The target, a LysR family transcriptional regulator from Bacillota (possibly one domain of it): MKVGFKIWLEDDRGNPLVGEGLEQLLEAVAETGSINKAAEQLQMSYRTAWARIRKAEKRLGCLLVSKQVGGAGGGGSRLTKEGYQLLEAFEEFHRAAEEEIGRLFQEYFPHPSQPQD

The starting design, a 92-residue minibinder: SENEELARRKLSREEAREALAVAVEAVRARRPDMSDEEIEALARELREAIDRLPFPGGQSVASIRKGMREVARKFDAPEVLHFFKVAVRRMR

A model of the two together, with the target as the first chain:
Amino acid sequence: MKVGFKIWLEDDRGNPLVGEGLEQLLEAVAETGSINKAAEQLQMSYRTAWARIRKAEKRLGCLLVSKQVGGAGGGGSRLTKEGYQLLEAFEEFHRAAEEEIGRLFQEYFPHPSQPQD
Amino acid sequence: SENEELARRKLSREEAREALAVAVEAVRARRPDMSDEEIEALARELREAIDRLPFPGGQSVASIRKGMREVARKFDAPEVLHFFKVAVRRMR
């Protein structure tokens, strides 16, 4: 048996700000170089993907995605430094939380045994 | 999730160096503002950071990326951490 959980960051009013959905979208943009292709991978419209990114940027006060003009990878979109920093910070935070929650889980739901092999 | 499973995956020193090489090339392709000298310095310092890790029994992807963080910050290249993860994913 193991523990699962979800984690997200909220603004001061309790609205979701950074979570798994935004993380997945930014990762897809980073990998594909295109908001449109990222949206296709996540089965959402280009407009929805764009709106989610813009909303997060407005709430965070920084750009997460910028236009890439004439770069070696072709035209389209790339993450900003802030975009990559956000991805790393959220992933690391989730991992640290997983470790602590795992310790609490063992305390309240001790395993009957470990695999012998 | 797949990211969580990937983070726990253990790599040998050689596997880490291979994934690092791929990640550095991804940075080169996406950072025309970085000179060849800066890219080579980034690569060298990241290899040194990886080589300092205790590899008996392998090192998790999460642990290796943590060891790379200070170098990535120094070179203003946070994307190398992401591309390292991508490179490992493709080694499956």
């Amino acid at each position: 048996m193991k523990v699962g959980f979800k984690i997200w960051l909220e603004d001061d009013r309790g609205n979701p700000l950074v979570g798994e959905g935004l993380e997945q979208l930014l990762e897809a943009v980073a990998e594909t170089g295109s908001i449109n292709k990222a949206a296709e991978q996540l089965q959402m419209s280009y407009r929805t993907a764009w709106a989610r990114i813009r909303k997060a940027e407005k709430r965070l006060g920084c750009l997460l995605v910028s236009k890439q003009v004439g770069g070696a990878g072709g035209g389209g979109s790339r993450l900003t430094k802030e975009g990559y920093q956000l991805l790393e910070a959220f992933e690391e935070f989730h991992r640290a939380a997983e470790e602590e929650i795992g310790r609490l889980f063992q305390e309240y739901f001790p395993h009957p045994s470990q695999p012998q092999d | 999730s797949e990211n969580e499973e990937l983070a726990r995956r253990k790599l040998s020193r050689e596997e880490a160096r291979e994934a690092l090489a791929v990640a550095v090339e991804a940075v080169r392709a996406r950072r025309p503002d970085m000179s060849d000298e800066e890219i080579e310095a980034l690569a060298r310092e990241l290899r040194e950071a990886i080589d300092r890790l205790p590899f008996p029994g392998g090192q998790s992807v999460a642990s290796i990326r943590k060891g790379m963080r200070e170098v990535a910050r120094k070179f203003d290249a946070p994307e190398v951490l992401h591309f390292f993860k991508v490179a490992v994913r493709r080694m499956r």

The site is helical and rich in glutamates, including the target's E27, E31, E88, E91, E92 and E98. Among them lie its basic K81 and R95 and the nonpolar surfaces of A30, Y84 and L87. The binder meets this face mainly with helices 1, 4 and 5. All structures and binding outcomes described here are computed predictions, not measurements. Each variant is made from, and compared with, the best design so far, called the template.

For the variant combining E4S in helix 1 with S60T in a loop, predicted binding improves. E4 hydrogen-bonds to target H94 but sits near the like charge of target E98, whereas the neutral serine hydrogen-bonds to E98. Binder H82 also trades packing on target A30 for a hydrogen bond to target E31. Position 60 has no stable contact before or after, so relief of repulsion is the likelier explanation, although neither change is tested alone. Both enter the template.

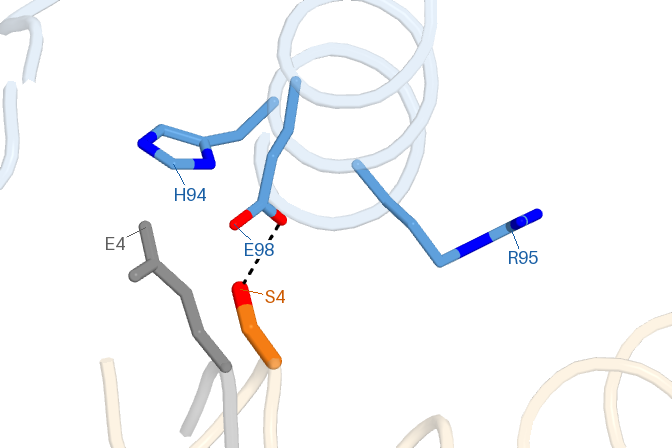
E4S beside target H94, R95 and E98, with the old side chain gray, the new one orange and target residues blue. The close-ups each come from a single predicted structure, whose polar contacts are dashed; the text goes by what most predictions agree on, which may be fewer bonds.

The effect of R89D, in helix 5, is to reduce predicted engagement. The arginine forms a salt bridge with target E31, while the shorter, negative aspartate finds no lasting partner. Binder H82 and V86 also lose contacts with target E27 and E31, so the cost probably extends beyond one ion pair.

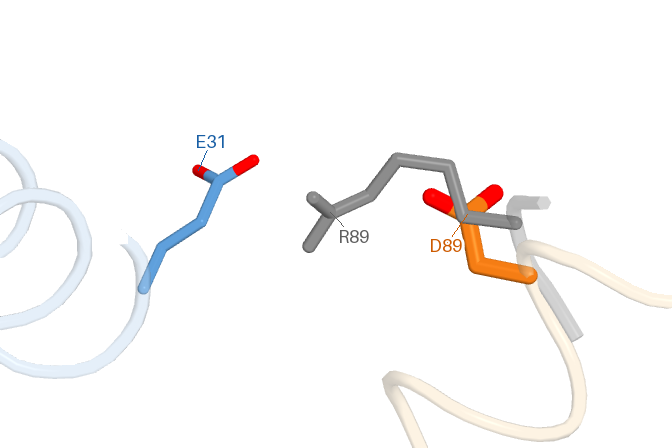
R89D beside target E31.

Variant F83M, also in helix 5, has lower computed affinity than the template. Phenylalanine rests against target A30 and Y84, but the flexible methionine keeps only Y84, suggesting that a ring covers this surface better. Binder H82 loses its hydrogen bond to target E31, and new packing of binder R69 on target E92 does not appear to compensate.

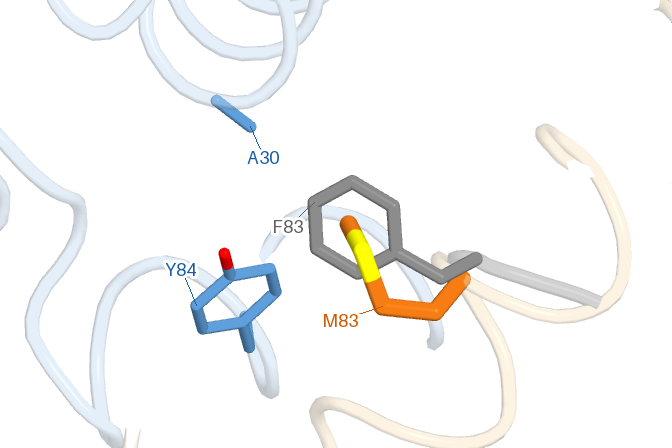
F83M with target A30 and Y84.

The K85Q variant is predicted to engage the target far less strongly. From helix 5, the lysine bridges target E27 and E91, and a neutral glutamine cannot form either salt bridge. The variant cannot be placed reliably on the target, so its contacts are unknown, but the result suggests that this positive charge anchors the interface.

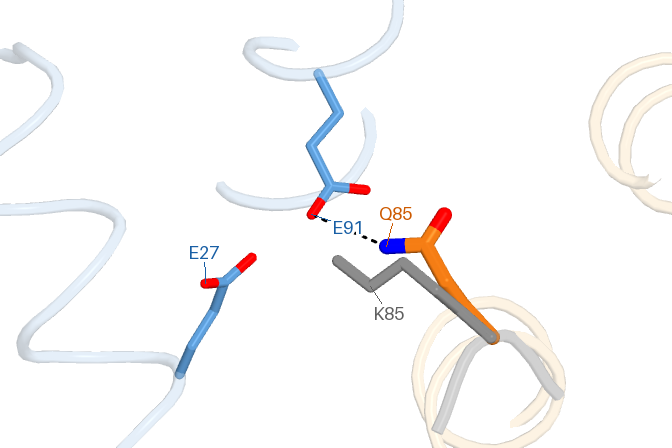
K85Q with target E27 and E91.

With A62D in helix 4 and L81Y in helix 5, modelled binding falls. Aspartate still lies against target R95, as alanine does, but brings a negative charge near target E99. Tyrosine leaves the leucine's partner, target E88, to pack against and hydrogen-bond with target E91. Despite some new packing elsewhere, binder R65 loses its salt bridges to both E88 and E91. Either change could be responsible.

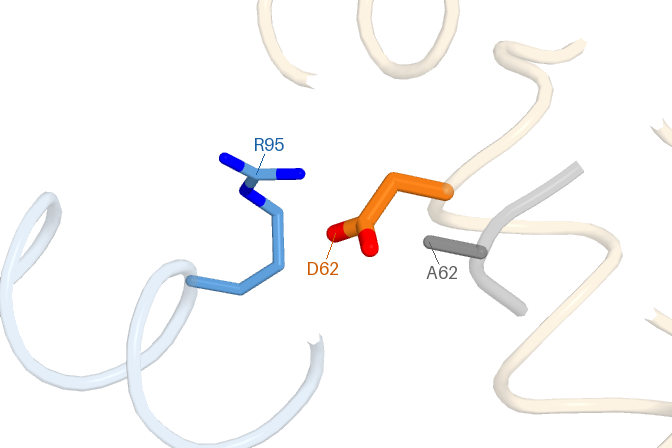
A62D beside target R95.

For the variant pairing L81V with F83I, the predicted interface is weaker. Valine preserves the contact with target E88, but isoleucine holds neither target A30 nor Y84, and the hydrogen bond from binder H82 to target E31 disappears. The missing ring is a plausible cause, though the valine's share cannot be separated.

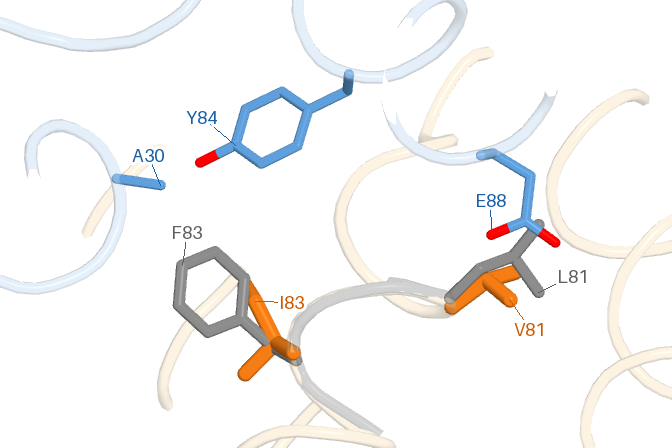
F83I and L81V with target A30, Y84 and E88.

F83L on its own reduces expected engagement. Leucine is hydrophobic, yet it too fails to stay against target A30 and Y84. Binder R30 gains a hydrogen bond to Y84 and binder H82 gains packing on A30, while contacts from binder H82 and V86 to target E31 are lost. Hydrophobicity alone seems insufficient here.

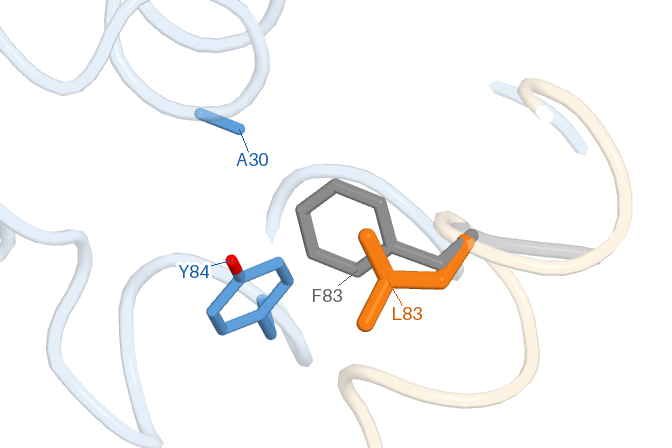
F83L with target A30 and Y84.

Variant F83W has higher predicted affinity than the template. Where phenylalanine packs against target A30 and Y84, tryptophan packs against target A30 and E31. Set beside methionine, isoleucine and leucine, this suggests that a broad, rigid aromatic side chain best reaches the surface. The template now carries E4S, S60T and F83W.

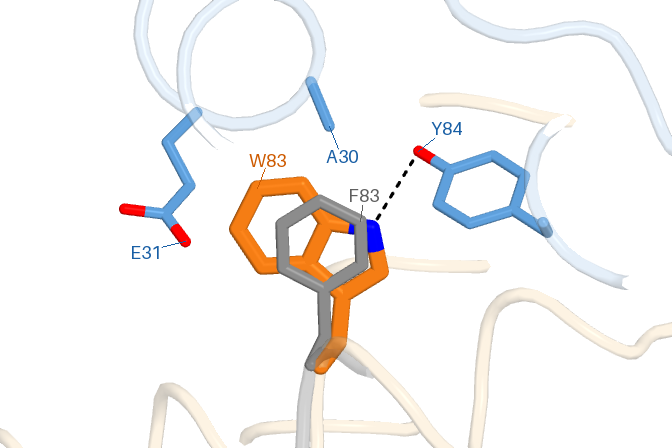
F83W with target A30, E31 and Y84.

The H82F variant, one position earlier in helix 5, is expected to engage the target more strongly. Histidine lies against target E27, E31 and Y84 and hydrogen-bonds to E31. Phenylalanine gives up that bond but keeps the packing and extends it to target A30 and L87, and binder R90 gains a salt bridge to E31. These gains probably outweigh the lost bond, and H82F joins the template.

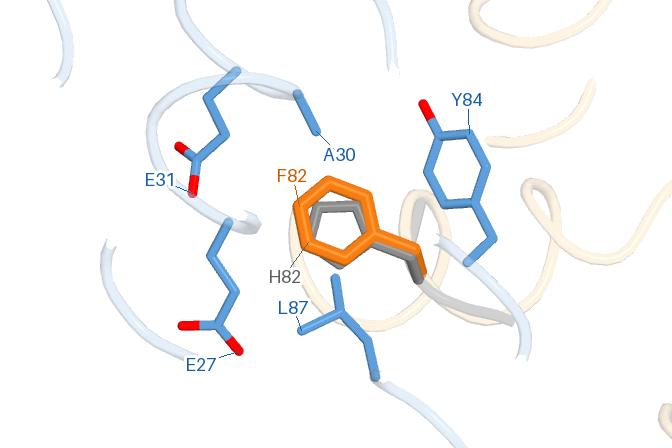
H82F among target E27, A30, E31, Y84 and L87.

With R69H in helix 4, predicted binding stays about level. Arginine forms salt bridges with target E88 and E92 but sits near the positive target R95. Histidine hydrogen-bonds to and packs against both glutamates without that repulsion, so gain and loss may cancel. The template keeps R69.

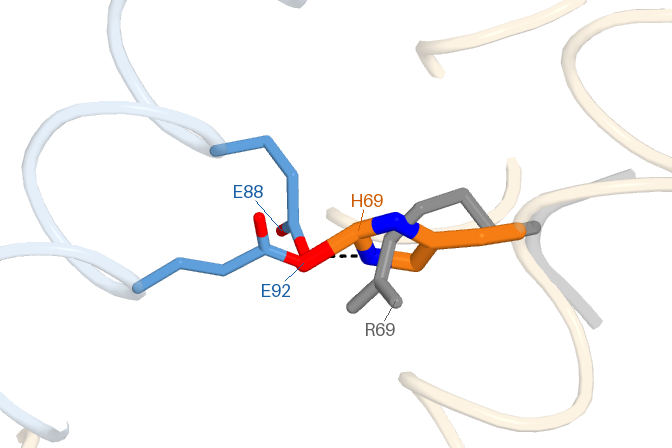
R69H with target E88 and E92.

For the F82W variant, the modelled interface binds less well. Tryptophan touches the same target residues as phenylalanine, so its own contacts do not explain the result. However, binder W83 and V86 both lose their packing on target E31, which suggests that the larger ring disturbs its neighbours.

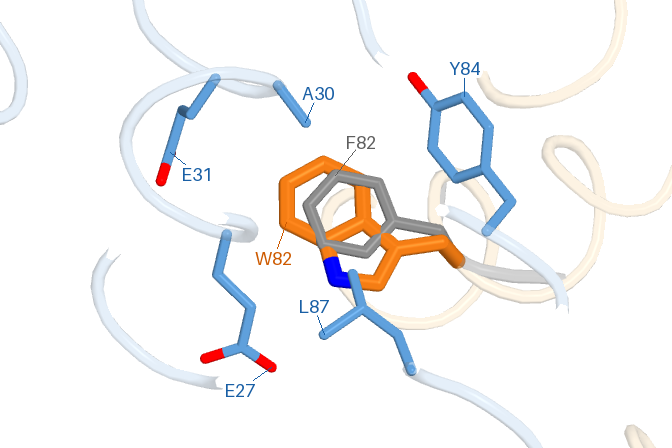
F82W among target E27, A30, E31, Y84 and L87.

R90Y, in helix 5, leaves computed engagement comparable to the template's. The salt bridge to target E31 gives way to a glancing contact from tyrosine. That bridge may be dispensable because binder R89 already pairs with the same glutamate. The change is not retained.

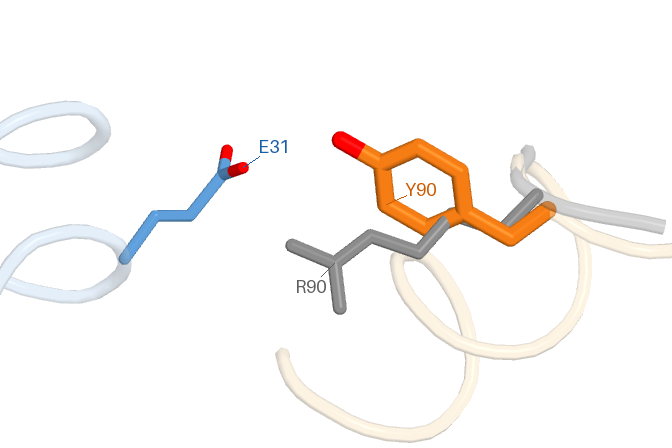
R90Y beside target E31.

Variant N3E, in helix 1, has decreased predicted affinity. Asparagine hydrogen-bonds to target E23 and E27 and rests against target E91. Glutamate loses these contacts and places a negative charge near all three, probably replacing attraction with repulsion.

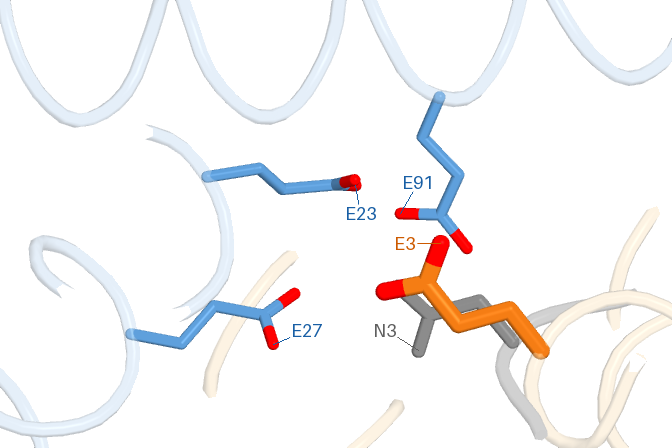
N3E among target E23, E27 and E91.

The variant carrying F82T and R89N is predicted to engage the target far less strongly than the template. Of the ring's packing partners, the small threonine keeps only target Y84, although it adds hydrogen bonds to target E88. Asparagine at 89 loses the salt bridge to target E31, and binder R69 loses its bridge to E88. Packing and charge pairing decline together, so neither change can be singled out.

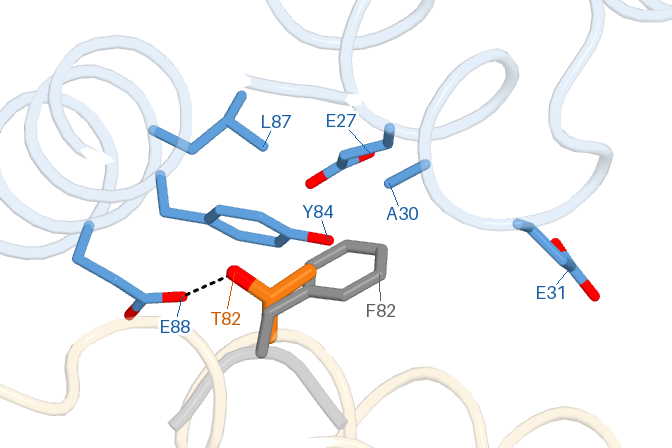
F82T with target E27, A30, E31, Y84, L87 and E88.

With W83L in place, expected binding falls. In the current template, tryptophan packs against target A30 and E31 and also hydrogen-bonds to target Y84. Leucine sustains none of this, and a new hydrogen bond from binder R30 to the backbone of target A30 apparently does not make up the difference.

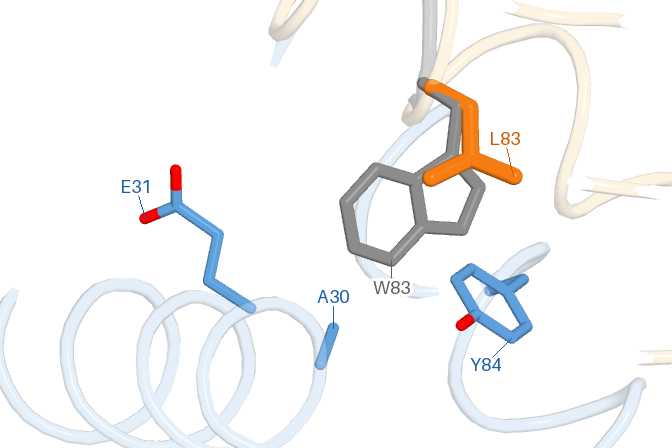
W83L with target A30, E31 and Y84.

For the N3V variant, predicted binding is weaker. Valine keeps the packing on target E91 but cannot hydrogen-bond to target E23 or E27. Because it adds no charge, the result suggests that the asparagine's hydrogen bonds matter in their own right.

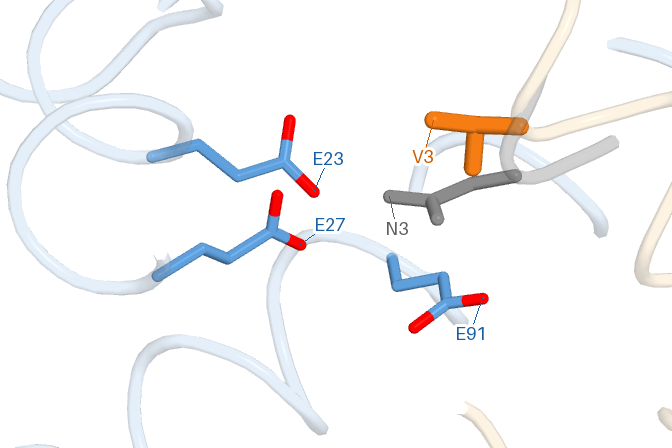
N3V among target E23, E27 and E91.

The best design carries E4S, S60T, H82F and F83W, has a confidently modelled interface, and is predicted to bind far better than the start: SENSELARRKLSREEAREALAVAVEAVRARRPDMSDEEIEALARELREAIDRLPFPGGQTVASIRKGMREVARKFDAPEVLFWFKVAVRRMR

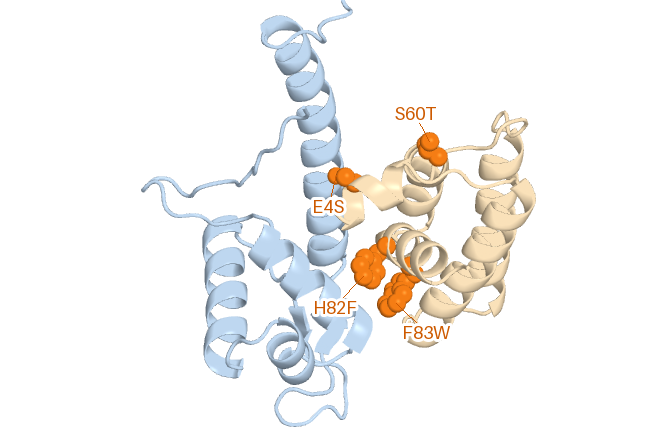
The final complex, with the target pale blue, the binder pale orange and the side chains changed by E4S, S60T, H82F and F83W as orange spheres.

Against this target, the predictions favor aromatic packing flanked by positive charge, mostly on binder helix 5. Position 82 does best with phenylalanine, which reaches target A30, Y84 and L87 without the apparent crowding of tryptophan. Position 83 does best with tryptophan, followed by phenylalanine, and less well with the nonaromatic side chains tried. Lysine at 85, between target E27 and E91, appears especially important, and arginine is favored at 89 opposite target E31. Binder positions 69 and 90 are more tolerant, accepting histidine and tyrosine respectively.

On helix 1, the predictions favor neutral hydrogen-bonding residues: asparagine at 3 and, on the evidence of a paired change, serine at 4. They disfavor acidic side chains near the target's glutamates, as seen at binder positions 3 and 89 and possibly at 4 and 62.